Substitutions in a minibinder against a DUF4160 protein from Coriobacteriia

The target was a DUF4160 domain-containing protein from Coriobacteriia: MPQVFAFGRYLLYFLTGEDAEPIHIHVTVKRPEKNATKFWLLSDGGCRLAHNASDIPPKDLDKLAKAITLNHQRICNAWSETFGPENLHFID

The starting design was a 67-residue minibinder: MNVIFELDDGSMVTLSRSEIEKLLRKKGFSEEKIRKVLDDLESNGWEEATDFLKKVLSDDDFKLLSQ

The site combined a target strand (Val4 to Phe7), the turn after it, and a helix face (Lys63 to Arg74). Every structure and binding outcome here was computed, not measured. The binder's first strand paired with the target's through backbone hydrogen bonds, its second lay against the target helix, and its third helix placed Trp46 and Glu47 by the turn. Each variant was built on and compared with the incumbent, the best design so far.

First came p.Asp60Ala + p.Gln67Asn, in the binder's fourth helix and tail, where neither residue had steady target contact. Predicted binding was essentially unaffected, and the starting design stayed. The new residues made no lasting contact either, and a hydrogen bond from binder Thr50 to target Gly8 disappeared at no apparent cost.

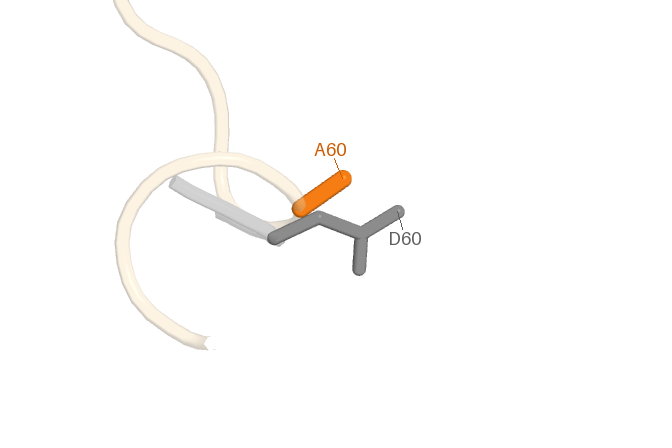
Close-up of p.Asp60Ala, with the old side chain gray and the new one orange; target residues, blue in close-ups, are too distant to appear here. Dashes in these pictures mark polar contacts in a single prediction; the text follows the consensus of the predictions, so the two can differ.

In p.Ile4Ala + p.Thr14Tyr + p.Asn44Gln, both strands changed. Binder Ile4 had rested against target Phe5, Phe7 and Ala67, while Thr14 had touched target Phe5 and Arg74 and hydrogen-bonded to Asn71. The binder's loop residue Asn44 had no steady partner. The substitutions greatly reduced predicted affinity, and no reliable bound arrangement emerged. A cavity at position 4 or crowding at 14 could have been responsible.

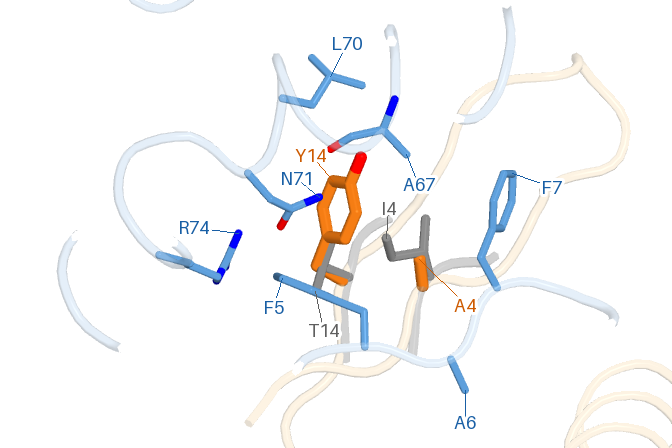
p.Thr14Tyr and p.Ile4Ala, laid onto the earlier design's pose, near target Phe5, Phe7, Ala67 and Asn71.

The variant p.Asn2Asp + p.Leu23Ala + p.Leu41Phe altered binder Asn2, which paired with the backbone of target Val4 and Ala6 and touched Phe5. In the binder's helices, Leu23 had no steady contact and Leu41 only grazed target Gln3. Edited this way, the binder was predicted to bind more strongly, and it became the incumbent. Asp2 kept the same contacts, while Ala23 and Phe41 held none. Binder Glu47 gained a backbone hydrogen bond with target Gly8 and Glu6 reached target Phe7, although Trp46 left target Arg9 and Tyr10. A negative charge near target Arg74 may have helped, but no substitution was tested alone.

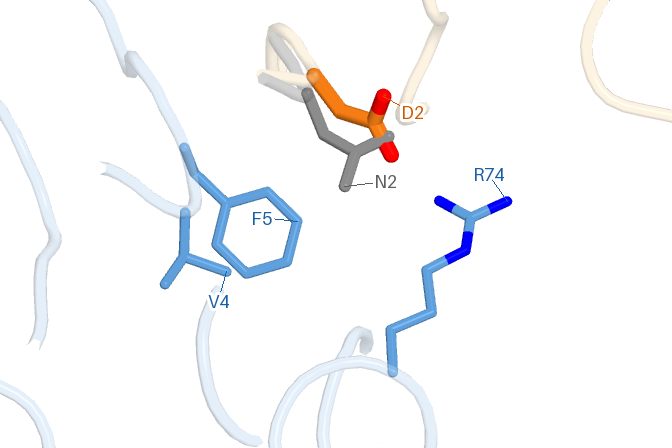
p.Asn2Asp beside target Val4, Phe5 and Arg74.

Next, p.Asp2Thr + p.Thr14Ile + p.Trp46Leu replaced the binder's strand-pairing aspartate, its partner for target Asn71, and a tryptophan then touching target Ala6. Summed up briefly, the prediction was much worse. Thr2 preserved the pairing and Leu46 nestled into the target's turn, but Ile14 had no hydroxyl to offer target Asn71, and binder Met1 slipped off target Gln3 and Phe5. The missing hydrogen bond was one plausible cause.

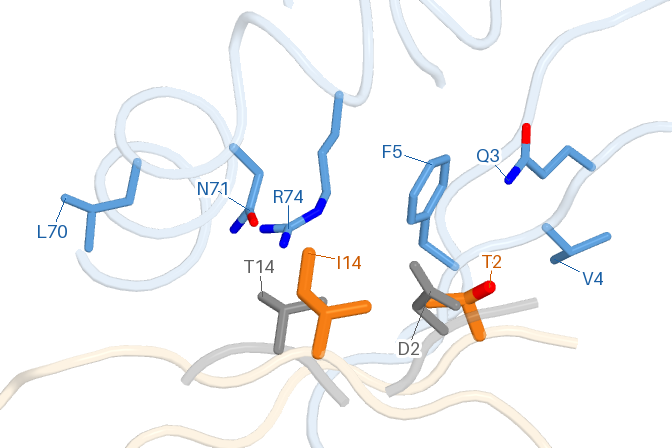
p.Asp2Thr and p.Thr14Ile with target Val4, Phe5, Asn71 and Arg74.

With p.Glu6Asp, a first-strand side chain that touched target Phe7 and formed a salt bridge with Lys63 was shortened. This made predicted binding no different to speak of, and Glu6 stayed. Aspartate gave up packing against target Lys63 but kept the salt bridge and the Phe7 contact, suggesting that either length could serve.

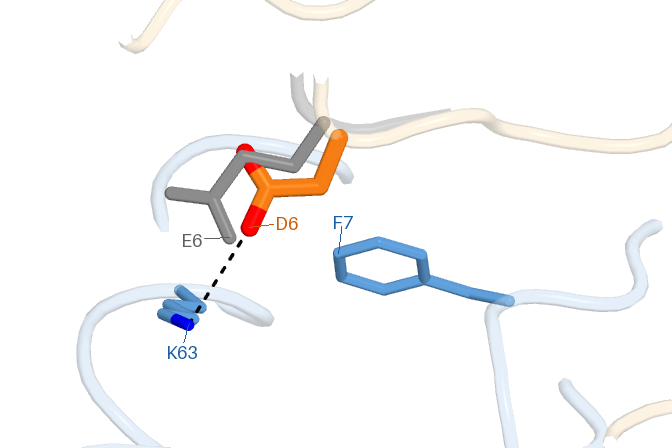
p.Glu6Asp with target Phe7 and Lys63.

The pair p.Asp2Asn + p.Ile4Trp restored the original strand-pairing residue at position 2 and enlarged the side chain lying among target Phe5, Phe7 and Ala67. On introducing it, we saw looser predicted binding. Trp4 reached further, to target Leu12, Ile68, Asn71 and Ile75, yet Asn2 lacked the backbone bond to target Val4, and binder Glu6 lost target Phe7 and Lys63. The large ring may have gained its contacts by displacing its neighbours, though the reversion could also have mattered.

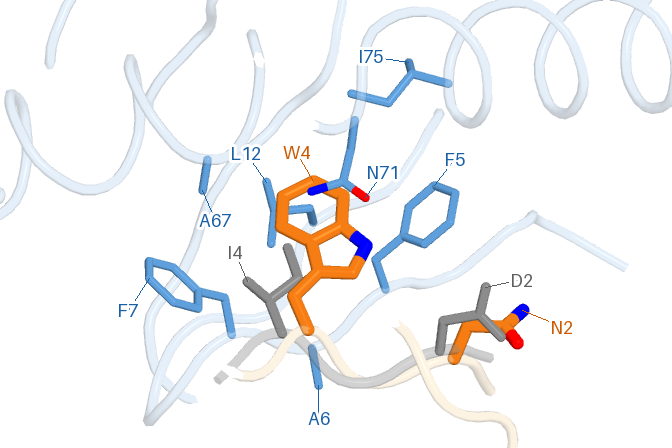
p.Ile4Trp and p.Asp2Asn among target Phe5, Phe7, Leu12, Ala67 and Ile75.

Then p.Glu6Tyr + p.Val13Leu + p.Thr14Trp was examined. Binder Glu6 and Thr14 had supplied polar links to target Lys63 and Asn71, whereas Val13 had no steady contact. Predicted binding was severely diminished. The binder could not be placed with confidence, so I could only suspect that two bulky aromatics fitted poorly where those links had been.

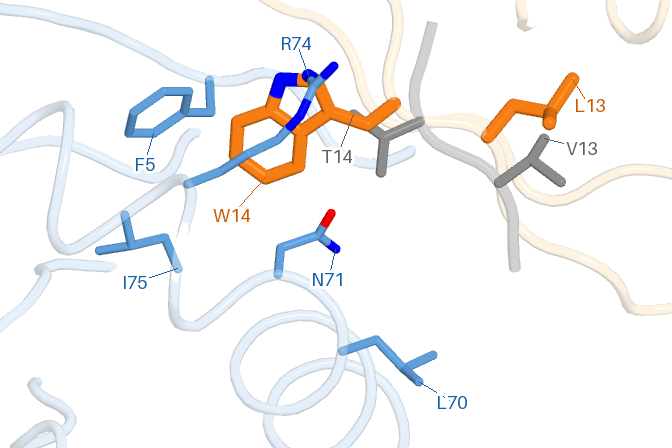
p.Thr14Trp and p.Val13Leu near target Phe5, Leu70, Asn71 and Arg74.

In p.Asp2Thr + p.Met12Phe + p.Thr14Val, the strand-pairing Asp2 and hydrogen-bonding Thr14 changed along with binder Met12, which spanned target Phe7, Lys63, Lys66, Ala67 and Leu70. The substitutions sharply reduced computed affinity. Thr2 still paired and Phe12 kept most of methionine's partners, but Val14 touched only target Arg74, and binder Met1 lost target Gln3, Phe5 and Ala6. Valine resembles threonine without the hydroxyl, which again pointed to the Asn71 bond. However, both variants carrying Thr2 also dislodged Met1, so the causes remained entangled.

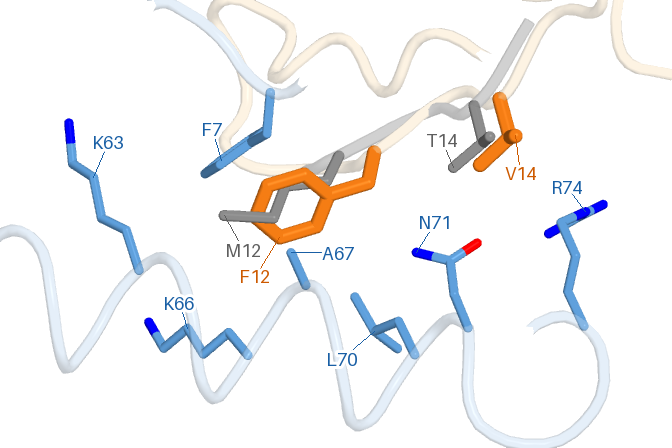
p.Met12Phe and p.Thr14Val facing target Phe7, Lys66, Ala67, Leu70, Asn71 and Arg74.

On its own, p.Ile4Arg put a charge where isoleucine had met target Phe5, Phe7 and Ala67. So edited, the binder was expected to bind far less strongly. No dependable complex was obtained, probably because a long, charged side chain was costly to bury in this nonpolar patch.

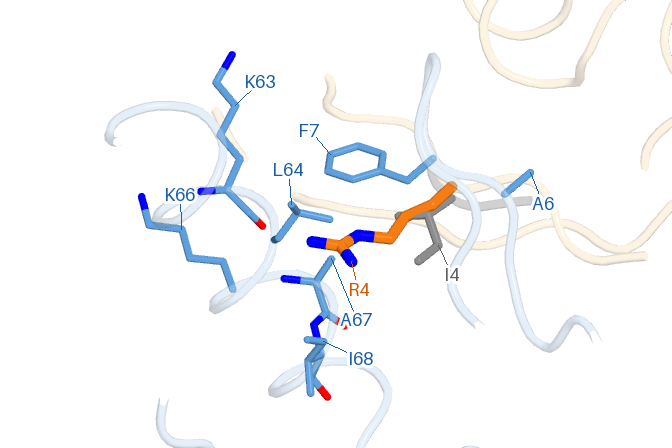
p.Ile4Arg, laid onto the earlier design's pose, near target Phe7, Leu64, Ala67 and Ile68.

The variant p.Met1Leu + p.Met12Ile + p.Glu47Tyr involved three parts of the binder. Met1 had lain along target Gln3 to Ala6, Met12 had bridged target Phe7 and the helix, and Glu47 had met target Gly8 and Arg9. In a word, the prediction was worse. Leu1 lost target Ala6, Ile12 retained only target Lys66 and Leu70, and Tyr47 stayed at the turn without the backbone bond to target Gly8. The shorter, branched isoleucine seemed unable to match methionine's reach.

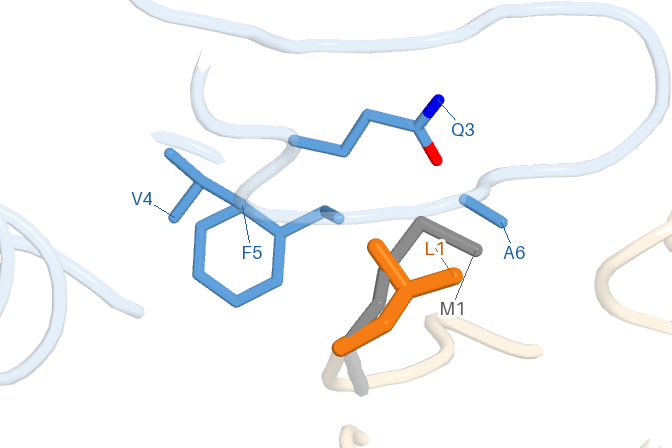
p.Met1Leu alongside target Gln3, Val4, Phe5 and Ala6.

Taken alone, p.Met1Leu changed just the terminal residue lying along target Gln3 to Ala6. It made modelled binding scarcely different and was not kept. Leu1 again let go of target Ala6, so that contact appeared dispensable, and the previous decline more likely arose at position 12, 47 or both.

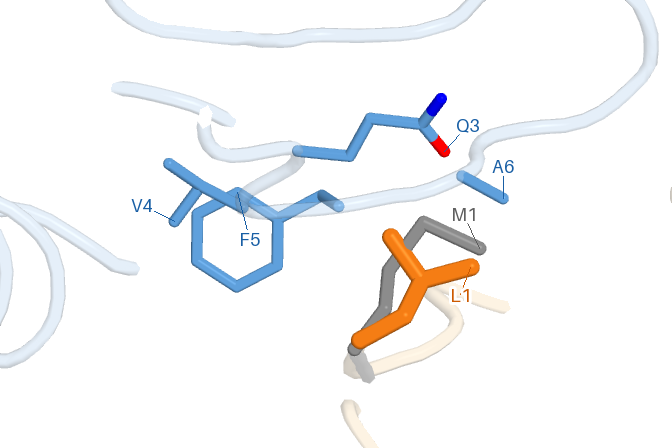
p.Met1Leu with the target stretch from Gln3 to Ala6.

In the binder's third helix, p.Leu53Val trimmed a residue with no steady target contact. Once it was introduced, we saw much tighter predicted binding, and this variant became the incumbent. Val53 did not engage the target either. However, binder Trp46 now lay against target Arg9 and hydrogen-bonded to its backbone, and Thr14 packed against target Asn71. Meanwhile, Glu6 lost target Phe7 and Glu47 its backbone bond to target Gly8. The smaller side chain may have let the helix settle differently, an indirect effect that the contacts only partly explained.

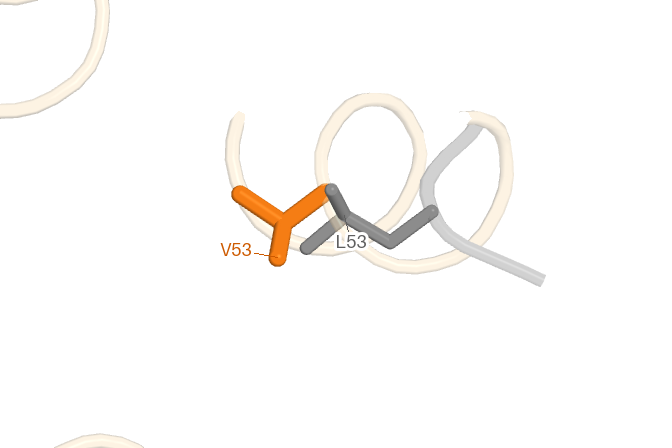
p.Leu53Val, with no target residue near enough to draw.

Next examined was p.Asp2Met. By then binder Asp2 had a salt bridge to target Arg74, besides its strand pairing and Phe5 contact. Predicted binding was largely unaffected, and Asp2 stayed. Methionine preserved the backbone bonds and leaned on target Phe5 and Arg74, so packing apparently made up for the lost charge pair.

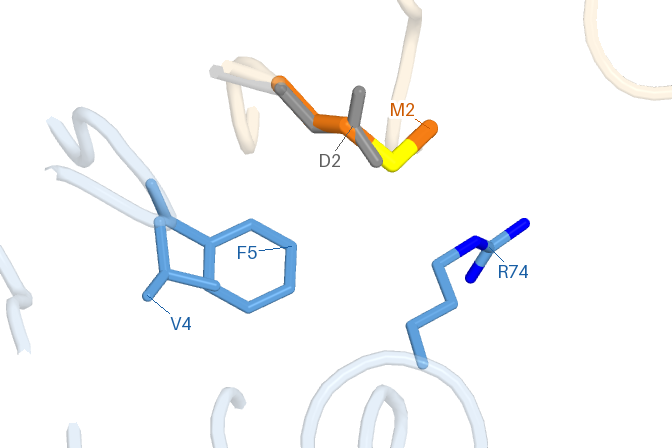
p.Asp2Met next to target Val4, Phe5 and Arg74.

The pair p.Arg17Leu + p.Ser43Tyr fell in the binder's first helix and a loop, at positions without steady target contact. These substitutions enhanced predicted affinity and were carried forward. Neither new residue engaged the target, but binder Glu42 gained a backbone hydrogen bond to target Gln3, and Glu47 a salt bridge with target Arg9. A small adjustment of the fold seemed likely, and either substitution could have caused it.

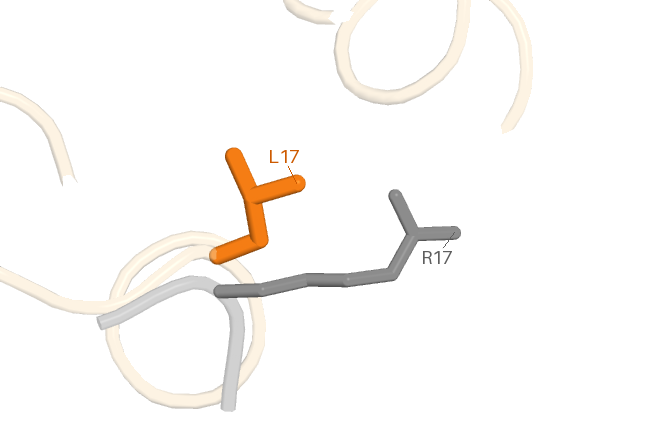
p.Arg17Leu, with no target residue within drawing distance.

In the binder's second helix, p.Phe41His replaced a ring that only brushed target Gln3 and Ala6. It made predicted binding far weaker. His41 had no steady contact, binder Met1 lost target Ala6, and the hydrogen bonds from Glu42 and Trp46 to target Gln3 and Arg9 vanished. Phenylalanine had probably supported the binder's own packing in a way the more polar histidine could not.

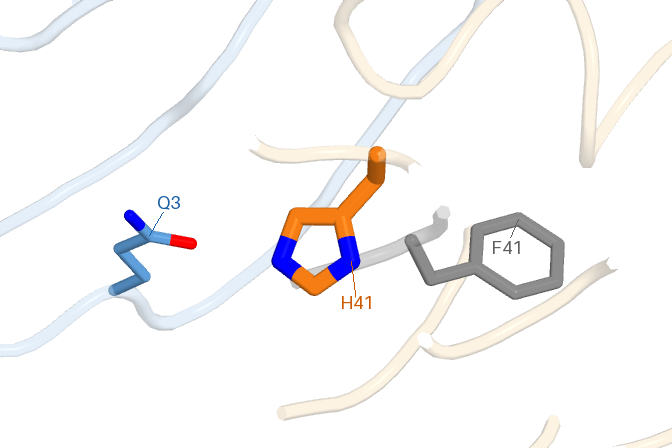
p.Phe41His near target Gln3, with the old binder laid onto the new pose.

The variant p.Glu6Leu + p.Gly10Ala + p.Phe41Ile changed that same ring, the salt-bridge partner of target Lys63, and a glycine whose backbone bonded to target Lys66. In short, the prediction was far worse. Ala10 kept its bond and Leu6 still touched Lys63, but without a charge to pair with it. Ile41 made no steady contact, and binder Glu42 again lost target Gln3. Losing the salt bridge, the ring or glycine's flexibility could each have contributed.

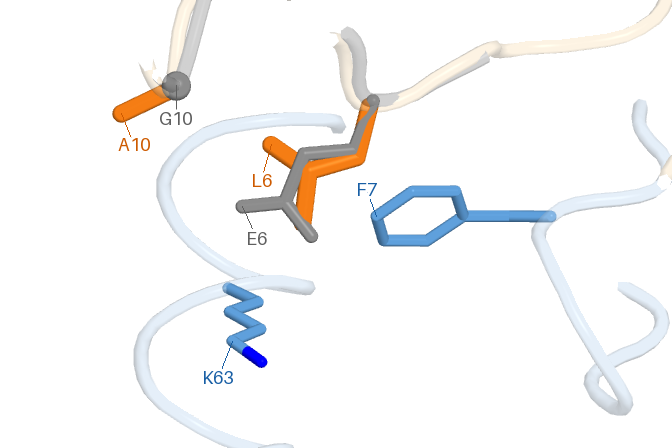
p.Glu6Leu and p.Gly10Ala by target Phe7 and Lys63.

With p.Ile4Ala + p.Met12Glu, both binder side chains covering target Phe7 and Ala67 were replaced. This made computed binding much weaker. Ala4 kept its backbone bond but no longer reached target Ala67. Glu12 hydrogen-bonded to target Asn71 while abandoning Phe7, Lys63 and Lys66, and binder Asp2 and Thr14 both came off target Phe5. The new polar bond apparently could not repay the lost hydrophobic packing.

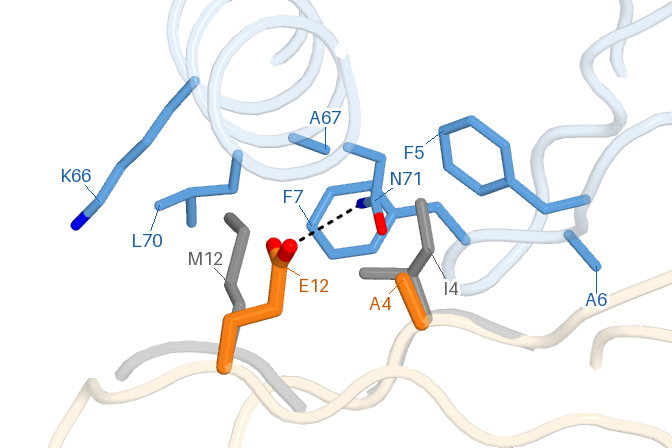
p.Ile4Ala and p.Met12Glu with target Phe5, Phe7, Ala67, Leu70 and Asn71.

The best design overall carried p.Asn2Asp + p.Arg17Leu + p.Leu23Ala + p.Leu41Phe + p.Ser43Tyr + p.Leu53Val. It was predicted to bind far better than the start, through a confidently modelled interface.

Its sequence was: MDVIFELDDGSMVTLSLSEIEKALRKKGFSEEKIRKVLDDFEYNGWEEATDFVKKVLSDDDFKLLSQ

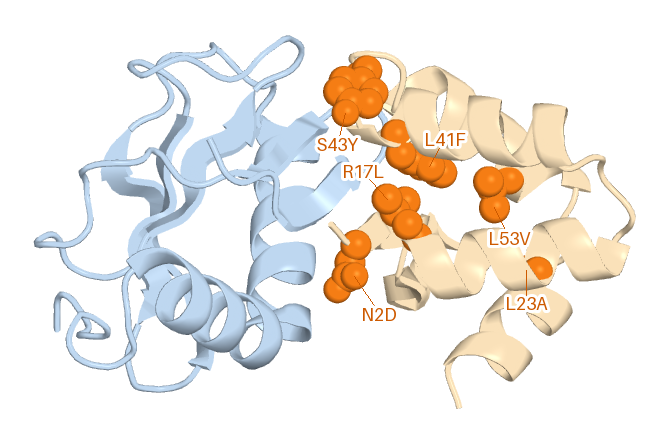
The whole final complex, with the target pale blue, the binder pale orange and side chains that differ from the start as orange spheres.

For this target, the predictions favored a binder strand paired with target Val4 and Ala6, backed by a medium-sized hydrophobe at binder position 4 and a long, flexible one at 12. Ile4 and Met12 filled those roles over target Phe5, Phe7 and Ala67. Around them, the favored designs had a small hydroxyl side chain at 14 for target Asn71, an acid of either length at 6 for target Lys63, and Trp46 and Glu47 against target Arg9, though most of that evidence came from combined substitutions. Binder position 1 tolerated leucine, and position 2 methionine.

Behind the interface, the predictions favored valine over leucine at binder position 53 and phenylalanine over histidine at 41. They argued directly against arginine at 4 and, less cleanly, against alanine or tryptophan there, a charge or a branched side chain at 12, and aromatic or purely nonpolar replacements at 6 and 14.